Designing a nanobody against a ribbon-helix-helix protein

The target is a ribbon-helix-helix domain-containing protein from Alphaproteobacteria, and the binder is a nanobody with three variable loops, CDR1 to CDR3, on a supporting framework. Every structure and outcome here is a computed prediction, with nothing measured at the bench.

Target sequence: MEKRSITISKHKTSVSLEPEYWDIIDNISIEKGLSISGVIELIDKEKNGNNLASEIRVYALNYLIKLSKKSLV

Starting nanobody: QWQLVESGGGLVQAGGSLRLSCTASGRISSIGAMGWYRQTAGNEREWVAFINRYGRTYYADSVKGRFTISRDNAKNTVYLQMNSLKPEDTAVYYCARLAEDPDSGDYLLYWGQGTPVTVSS

Predicted structure:
Amino acid sequence: MEKRSITISKHKTSVSLEPEYWDIIDNISIEKGLSISGVIELIDKEKNGNNLASEIRVYALNYLIKLSKKSLV
Amino acid sequence: QWQLVESGGGLVQAGGSLRLSCTASGRISSIGAMGWYRQTAGNEREWVAFINRYGRTYYADSVKGRFTISRDNAKNTVYLQMNSLKPEDTAVYYCARLAEDPDSGDYLLYWGQGTPVTVSS
Repeated sequence: MEKRSITISKHKTSVSLEPEYWDIIDNISIEKGLSISGVIELIDKEKNGNNLASEIRVYALNYLIKLSKKSLV
Repeated sequence: QWQLVESGGGLVQAGGSLRLSCTASGRISSIGAMGWYRQTAGNEREWVAFINRYGRTYYADSVKGRFTISRDNAKNTVYLQMNSLKPEDTAVYYCARLAEDPDSGDYLLYWGQGTPVTVSS
């Protein structure tokens, strides 16, 4: 597990994810031109009532699915 | 305290090649994902390519097969090899680097100054 300090709506929190998930979040950060906290805040605003770590993992999974389709096509 | 310095841009004829370099100077607390963006006049910056901390590479559809991103961790440098250049590749190219800011602990996206590339027909 890798822990990072994240700021959401000016509120500090820490998020622990497997390093593989952080790699995907790093990719999204580069692709969107946002800081890590910026990506997490974007994900948090789109949440469906799940906890933050679950929201991040689901978002990362969907991103991977999108990348896999690009590689296959 | 530190900066990204791009080089290798310039004028080239269509079908030609350029190699861009981006070197980080100063202190960086960790090595993360690195990438390239480009911006044409009057438009937003568009993502071109990135390489993650494990060396996996990703490309925008418009450059796939023509551009290659690579890194040299010993030199703190990322490269963009641009082949089969087209006039529509004309832009200012910016390198970007995701790195942990030792003061805040957040992972911030740092930008270079930009290097202009012009591809003539």

Residues are numbered sequentially along each chain, without an antibody numbering scheme. The site on the target includes a strand bearing Glu2 and Arg4 to Thr7, and a helix bearing Asp23, Asp26, Asn27, Ser29, Ile30 and Glu31. A loop of Gly33, Leu34 and Ser35 then leads to Ile36 and Ser37 in the next helix.

What happens when the starting nanobody takes Y58I/L98I/Y107E, replacing a tyrosine in CDR2 and a leucine and a tyrosine in CDR3?

Result: The design is predicted to bind worse. Neither it nor the starting nanobody can be placed reliably on the target, so no contacts explain the loss, and none of the mutations can be singled out.

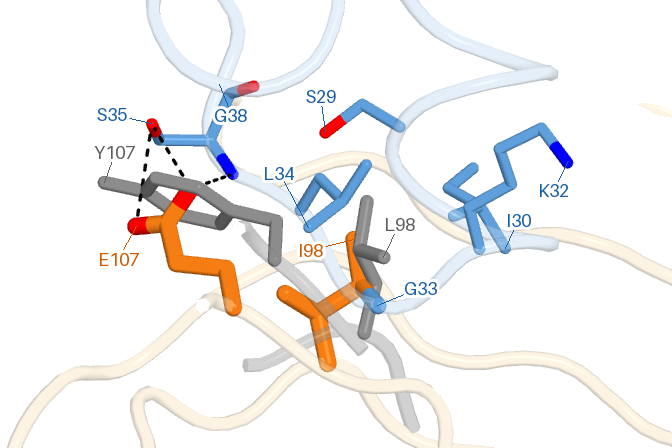
L98I and Y107E are shown near target Ser29, Ile30 and Leu34, with the old binder laid onto the new pose, old side chains gray, new ones orange and target residues blue. Throughout, dashed lines are the polar contacts of just the one model drawn; the text follows the consensus of the predictions, so the two can differ.

What does D106H do, trading a negative charge in CDR3 for a mostly neutral ring?

Result: Predicted binding is worse than for the start. The placement stays uncertain, leaving no dependable partner for either side chain.

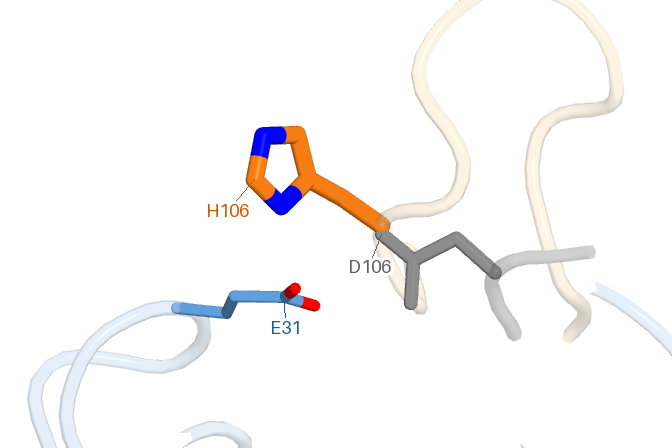
D106H is shown with target Glu31, the old binder overlaid on the new pose.

How does L109F fare, keeping this CDR3 position hydrophobic while making it aromatic?

Result: It too is predicted to bind worse than the start. Phenylalanine is larger and flatter than leucine, but without a settled pose we cannot tell whether shape is the cause.

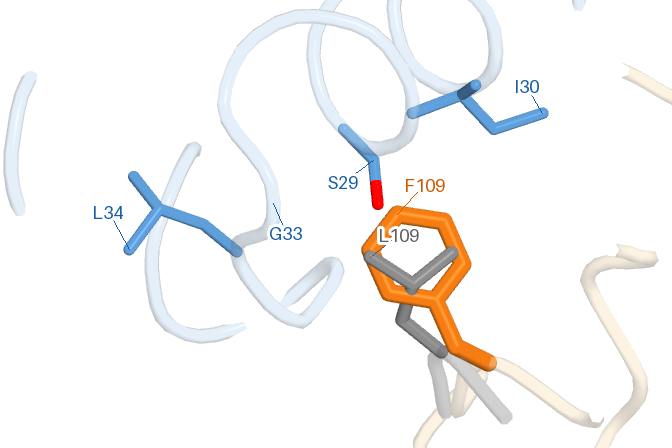
L109F appears with target Ser29, Ile30, Gly33 and Leu34.

What about L98Q, which puts a polar amide at the base of CDR3?

Result: The design is expected to bind worse than the start. Glutamine can form hydrogen bonds that leucine cannot, yet no trustworthy interface emerges.

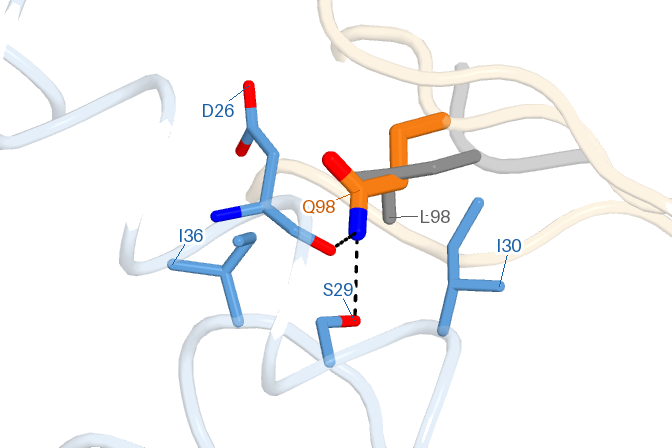
L98Q is drawn beside target Asp26, Ser29, Ile30 and Ile36.

And if the same position takes a negative charge, as in L98D?

Result: Modelled binding again falls below that of the start, with the pose unresolved. Both polar replacements lose, which suggests a preference for a hydrophobic side chain here.

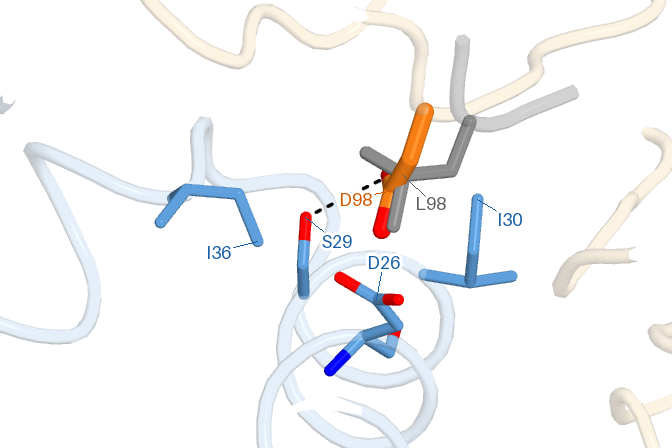
L98D is shown among target Asp26, Ser29, Ile30 and Ile36.

What follows from G35M, which gives a glycine at the end of CDR1 a long, nonpolar side chain?

Result: This design is predicted to bind worse than the start. There may be little room for added bulk, though the placement is too doubtful to show it.

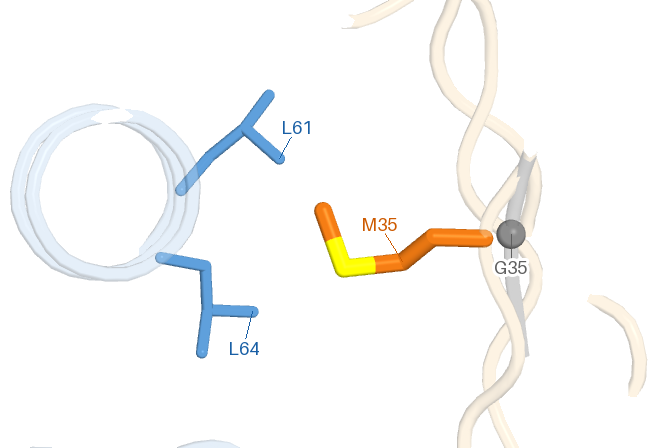
G35M appears with target Leu61 and Leu64, the old binder overlaid on the new pose.

How does G35L/Y54R/L98R compare, with a leucine in CDR1 and new arginines in CDR2 and CDR3?

Result: The prediction is for worse binding than the start. Positive charge might seem suited to an acidic helix, but this combination finds no definite pose, and its parts cannot be judged separately.

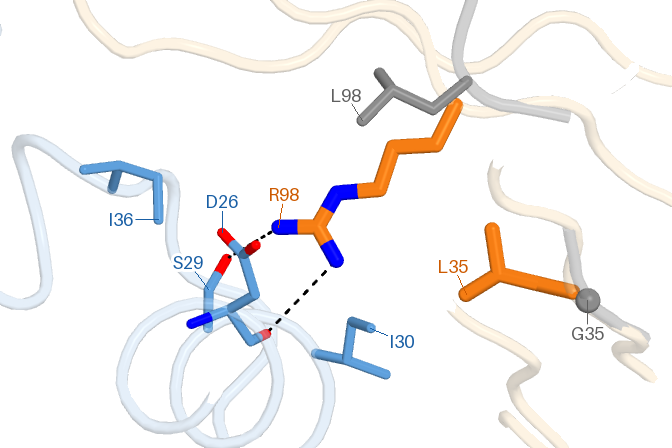
L98R and G35L are shown with target Asp26, Ser29, Ile30 and Ile36, the old binder overlaid on the new pose.

What comes of L98W/D106Y/L108N, which brings two aromatic side chains and an amide into CDR3?

Result: It is predicted to bind worse than the start. With no reliable arrangement of the two proteins, the reason remains open.

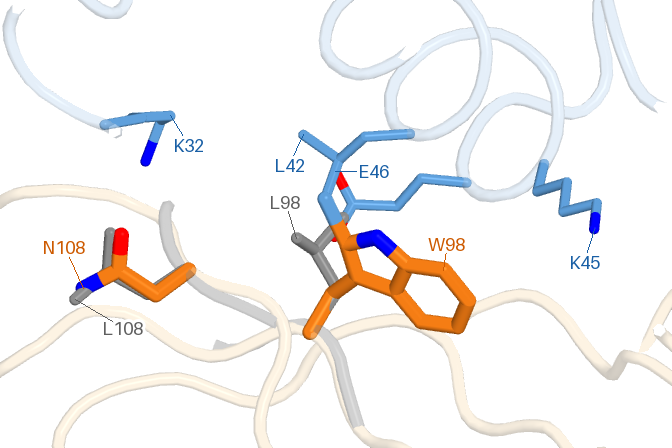
L98W and L108N appear with target Lys32, Leu42, Lys45 and Glu46, the old binder overlaid on the new pose.

What if A33Y/F50I/D106Q adds a ring to CDR1, removes one from CDR2 and neutralizes an acid in CDR3?

Result: Computed binding is worse, again without dependable contacts to explain it. The starting nanobody remains the best design so far.

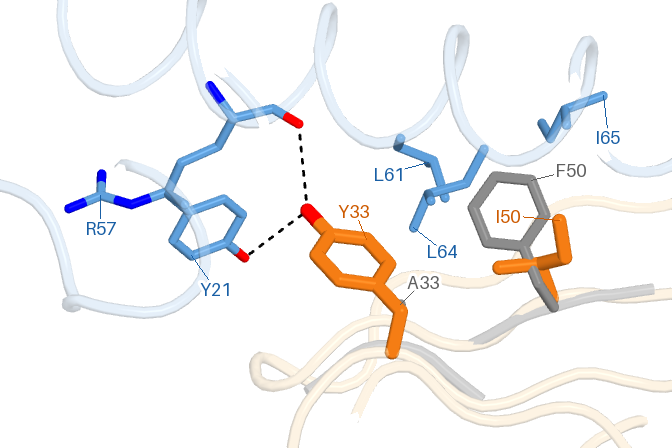
A33Y and F50I are drawn with target Tyr21, Arg57, Leu61 and Leu64, the old binder overlaid on the new pose.

What does G32R do, replacing a CDR1 glycine with a long, positively charged side chain?

Result: The design is predicted to bind far better and becomes the best design so far. A credible pose now appears, in which binder Arg32 forms salt bridges with target Asp23 and Asp26 and rests against Asp26. These aspartates lie about one helical turn apart, so arginine's broad charged tip can reach both. Target Arg4 brings a like charge close by, but the attraction apparently outweighs that repulsion.

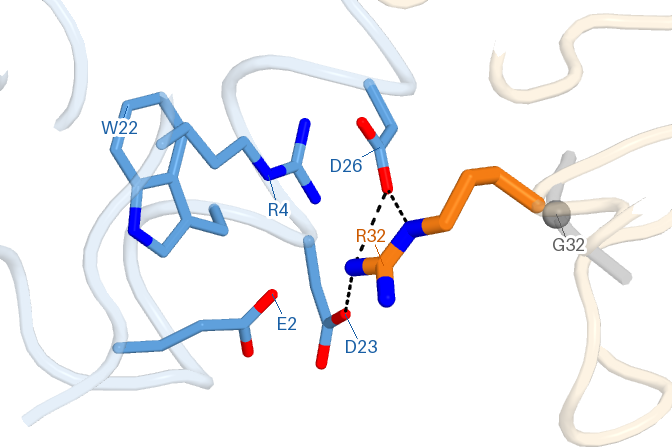
G32R is shown with target Glu2, Arg4, Trp22, Asp23 and Asp26.

With G32R carried forward, what is the effect of S30D/M34E/D106E, which adds two acids to CDR1 and lengthens one in CDR3?

Result: Predicted binding is better, and all three mutations are kept. Binder positions 30 and 34 make no lasting contact with the target before or after. Binder Asp106 lies against target Ser37 and hydrogen bonds to its side chain and backbone. The longer Glu106 hydrogen bonds to target Thr7 as well as Ser37, and lies along Ser5 and Ile6. Elsewhere, binder Trp47 loses contact with target Ile30. Reaching the strand is a plausible source of the gain, but D106E is not tested alone.

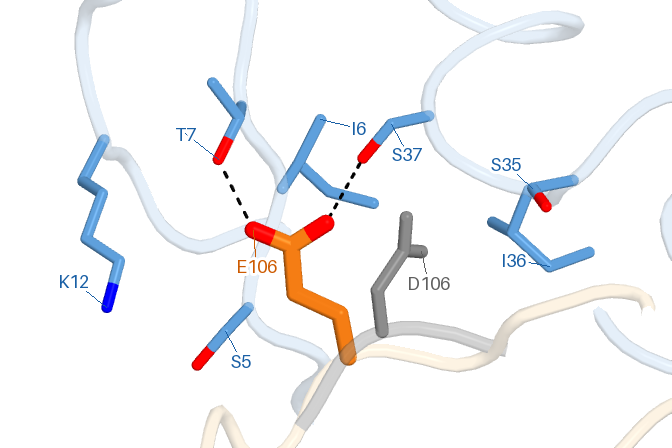
D106E appears with target Ser5, Ile6, Thr7 and Ser37.

How does R32S fare, putting a small, neutral hydroxyl side chain in CDR1?

Result: It is predicted to bind worse than the best design so far. In that design, binder Arg32 forms salt bridges with target Glu2, Asp23 and Asp26, whereas serine manages only a hydrogen bond to Asp26. Binder Tyr54 also loses its hydrogen bond to target Asp23. Binder Arg53 gains a salt bridge to target Glu2 but comes near the positive Arg4, and seems not to make up the loss.

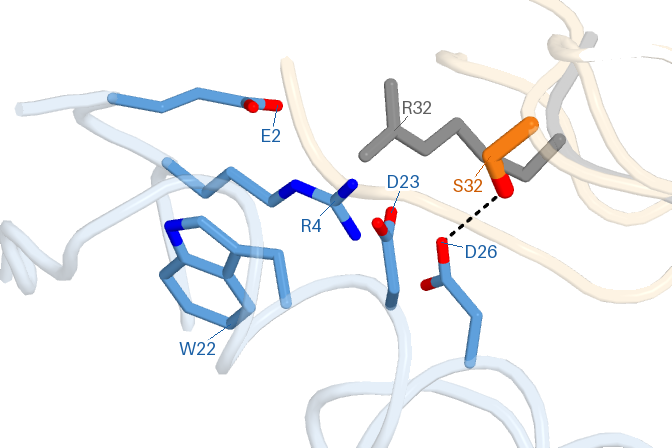
R32S is drawn with target Glu2, Arg4, Asp23 and Asp26.

What happens when R32E reverses the charge at that position?

Result: Expected binding is far worse than for the best design so far. The arginine's salt bridges are gone, and the nanobody no longer has a reliable pose. Glutamate would face a cluster of target acids, so repulsion is a reasonable explanation for why it costs more than serine.

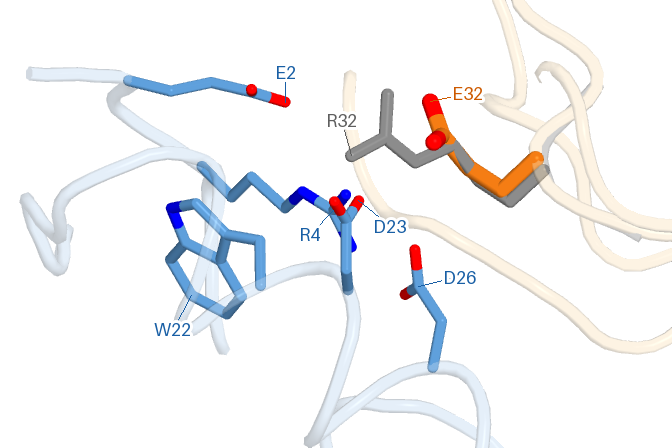
R32E is shown with target Glu2, Arg4, Asp23 and Asp26.

What about Y107V, which exchanges an aromatic ring in CDR3 for a small, branched hydrophobic group?

Result: The design is predicted to bind far worse than the best design so far. Like tyrosine, valine touches target Arg4 and Ile36 and keeps a backbone-to-backbone hydrogen bond with Ile36. Binder Leu98 even gains contact with target Ser29 and Ile30. The contacts therefore do not explain the drop, though valine may cover the same partners less fully than a broad ring.

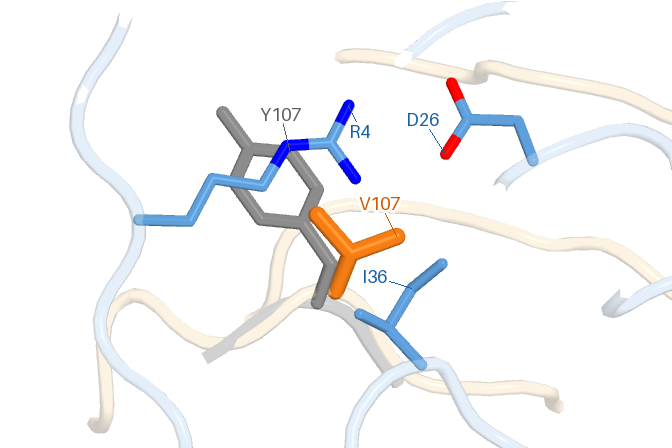
Y107V appears beside target Arg4, Asp26 and Ile36.

And how does Y107Q compare, with a flexible, polar side chain in the same place?

Result: Modelled binding is again far worse than for the best design so far. Glutamine also preserves the packing against target Arg4 and Ile36 and the backbone hydrogen bond. Since a polar and a nonpolar substitute both lose heavily, we may infer that tyrosine's ring matters, perhaps as a flat surface suited to both arginine and isoleucine.

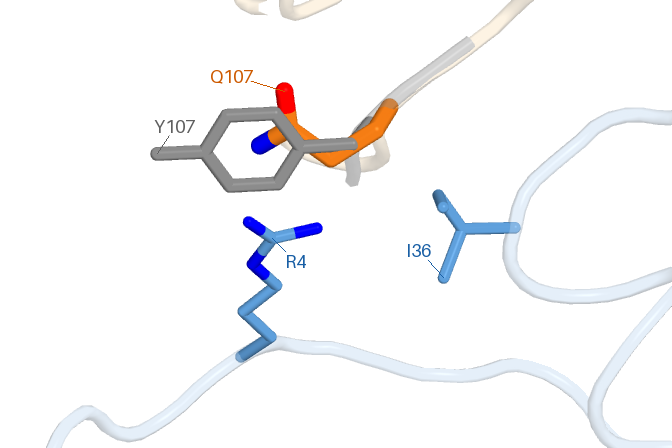
Y107Q is drawn beside target Arg4 and Ile36.

What comes of R32G/E100P/L108Y, which restores the CDR1 glycine and puts proline and tyrosine into CDR3?

Result: The prediction is for far worse binding than the best design so far, and the pose becomes uncertain. Beforehand, binder Glu100 has no stable target contact and Leu108 only grazes target Ser35, while Arg32 holds the acidic cluster. Losing the arginine is the likeliest cause, given the single mutations at that position, but the other changes may contribute.

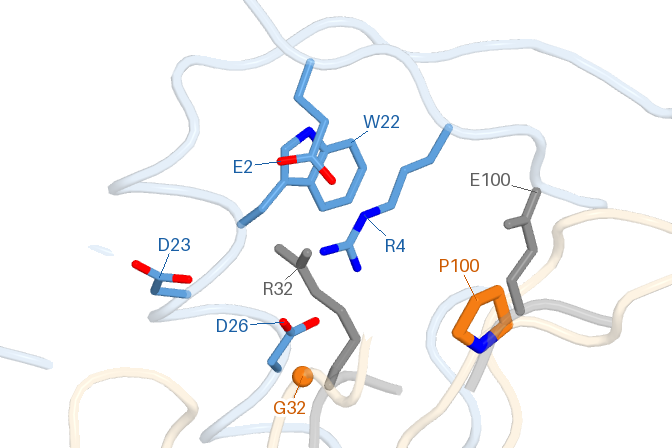
R32G and E100P are shown with target Glu2, Arg4, Asp23 and Asp26.

What does Y58T do, keeping a hydroxyl in CDR2 while removing the ring?

Result: It is predicted to bind worse than the best design so far. Binder Tyr58 just brushes target Asn27, and the shorter threonine makes no consistent contact. So light a touch is a thin explanation, and the ring may also support neighbouring binder residues.

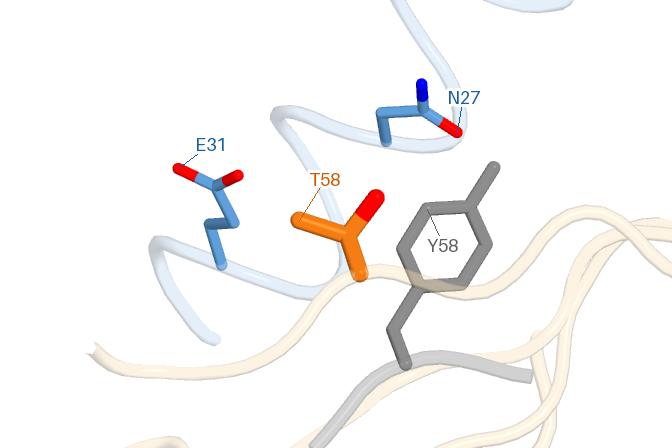
Y58T appears with target Asn27 and Glu31.

How does F50Y fare, adding a hydroxyl to a CDR2 ring?

Result: Predicted binding is worse than for the best design so far. Binder Phe50 sits against target Ile30, while tyrosine touches Asn27 and Glu31 as well. Touching more residues need not help: the hydroxyl gains no hydrogen bond to the target, and may be shielded from water without compensation.

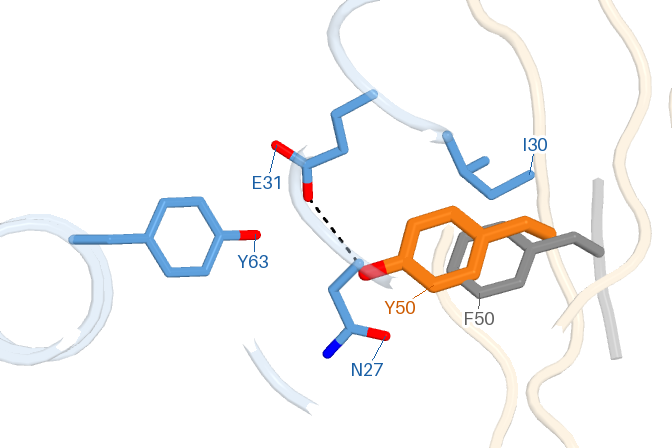
F50Y is drawn with target Asn27, Ile30, Glu31 and Tyr63.

What is the effect of L108P, which replaces a CDR3 leucine with proline?

Result: The design is predicted to bind better, and the mutation is kept. Leucine and proline both only skim target Ser35, so direct contact does not account for the gain. Proline restricts the backbone and may steady the neighbouring binder residues Glu106, Tyr107 and Leu109 in a shape that fits the target.

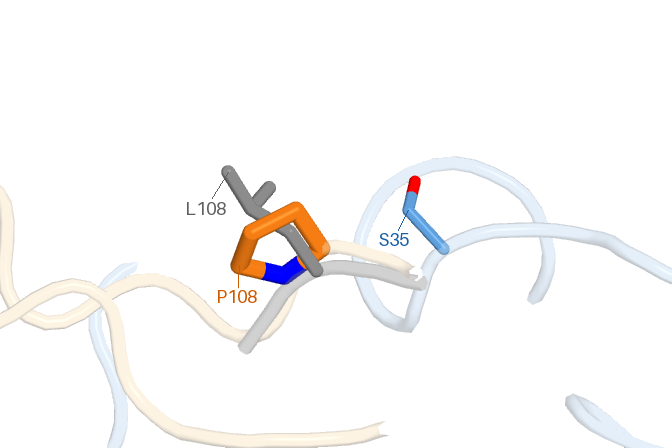
L108P is shown beside target Ser35.

The best design overall carries S30D/G32R/M34E/D106E/L108P. It is predicted to bind far better than the start, with moderate confidence in the modelled interface.

Final nanobody: QWQLVESGGGLVQAGGSLRLSCTASGRISDIRAEGWYRQTAGNEREWVAFINRYGRTYYADSVKGRFTISRDNAKNTVYLQMNSLKPEDTAVYYCARLAEDPDSGEYPLYWGQGTPVTVSS

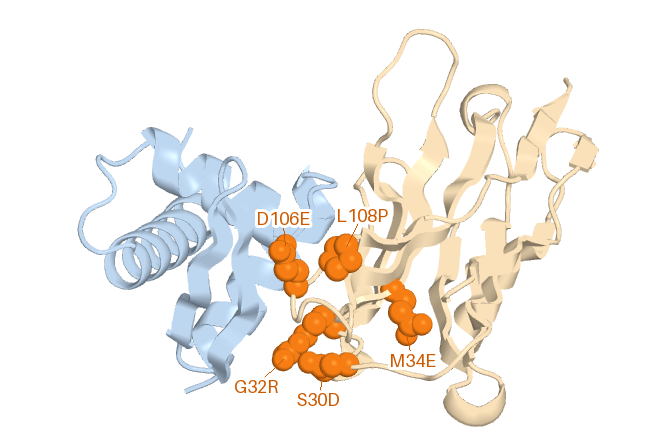
The whole final complex is shown with the target pale blue, the binder pale orange and the side chains that differ from the start as orange spheres.

What, then, does this target want from a binder? The predictions favor a long, positive side chain at binder position 32, facing the target's acidic cluster. In the final model, Arg32 pairs with target Glu2 and Asp26, while target Asp23 takes a salt bridge from binder Arg53 and a hydrogen bond from Tyr54.

In CDR3, they favor tyrosine at 107 against target Arg4 and Ile36, followed by proline at 108. Glutamate at 106, supported only as part of a combination, links target Thr7 and Ser37, and the backbone of binder Ser104 and Gly105 hydrogen bonds to target Ser5. Largely nonpolar packing completes the interface. Binder Ala33, Phe50 and framework Tyr37 gather around target Ile30, and framework Trp47 meets target Glu31. Binder Leu98 lies against target Asp26 and Ile36, and binder Leu109 against target Gly33 and Leu34.

The predictions argue most strongly against glycine or glutamate at binder position 32 and valine or glutamine at 107. They also disfavor serine at 32, an added hydroxyl at 50 and threonine at 58. Polar replacements for Leu98 and phenylalanine at 109 look unpromising too, although that evidence comes from designs with no reliable pose.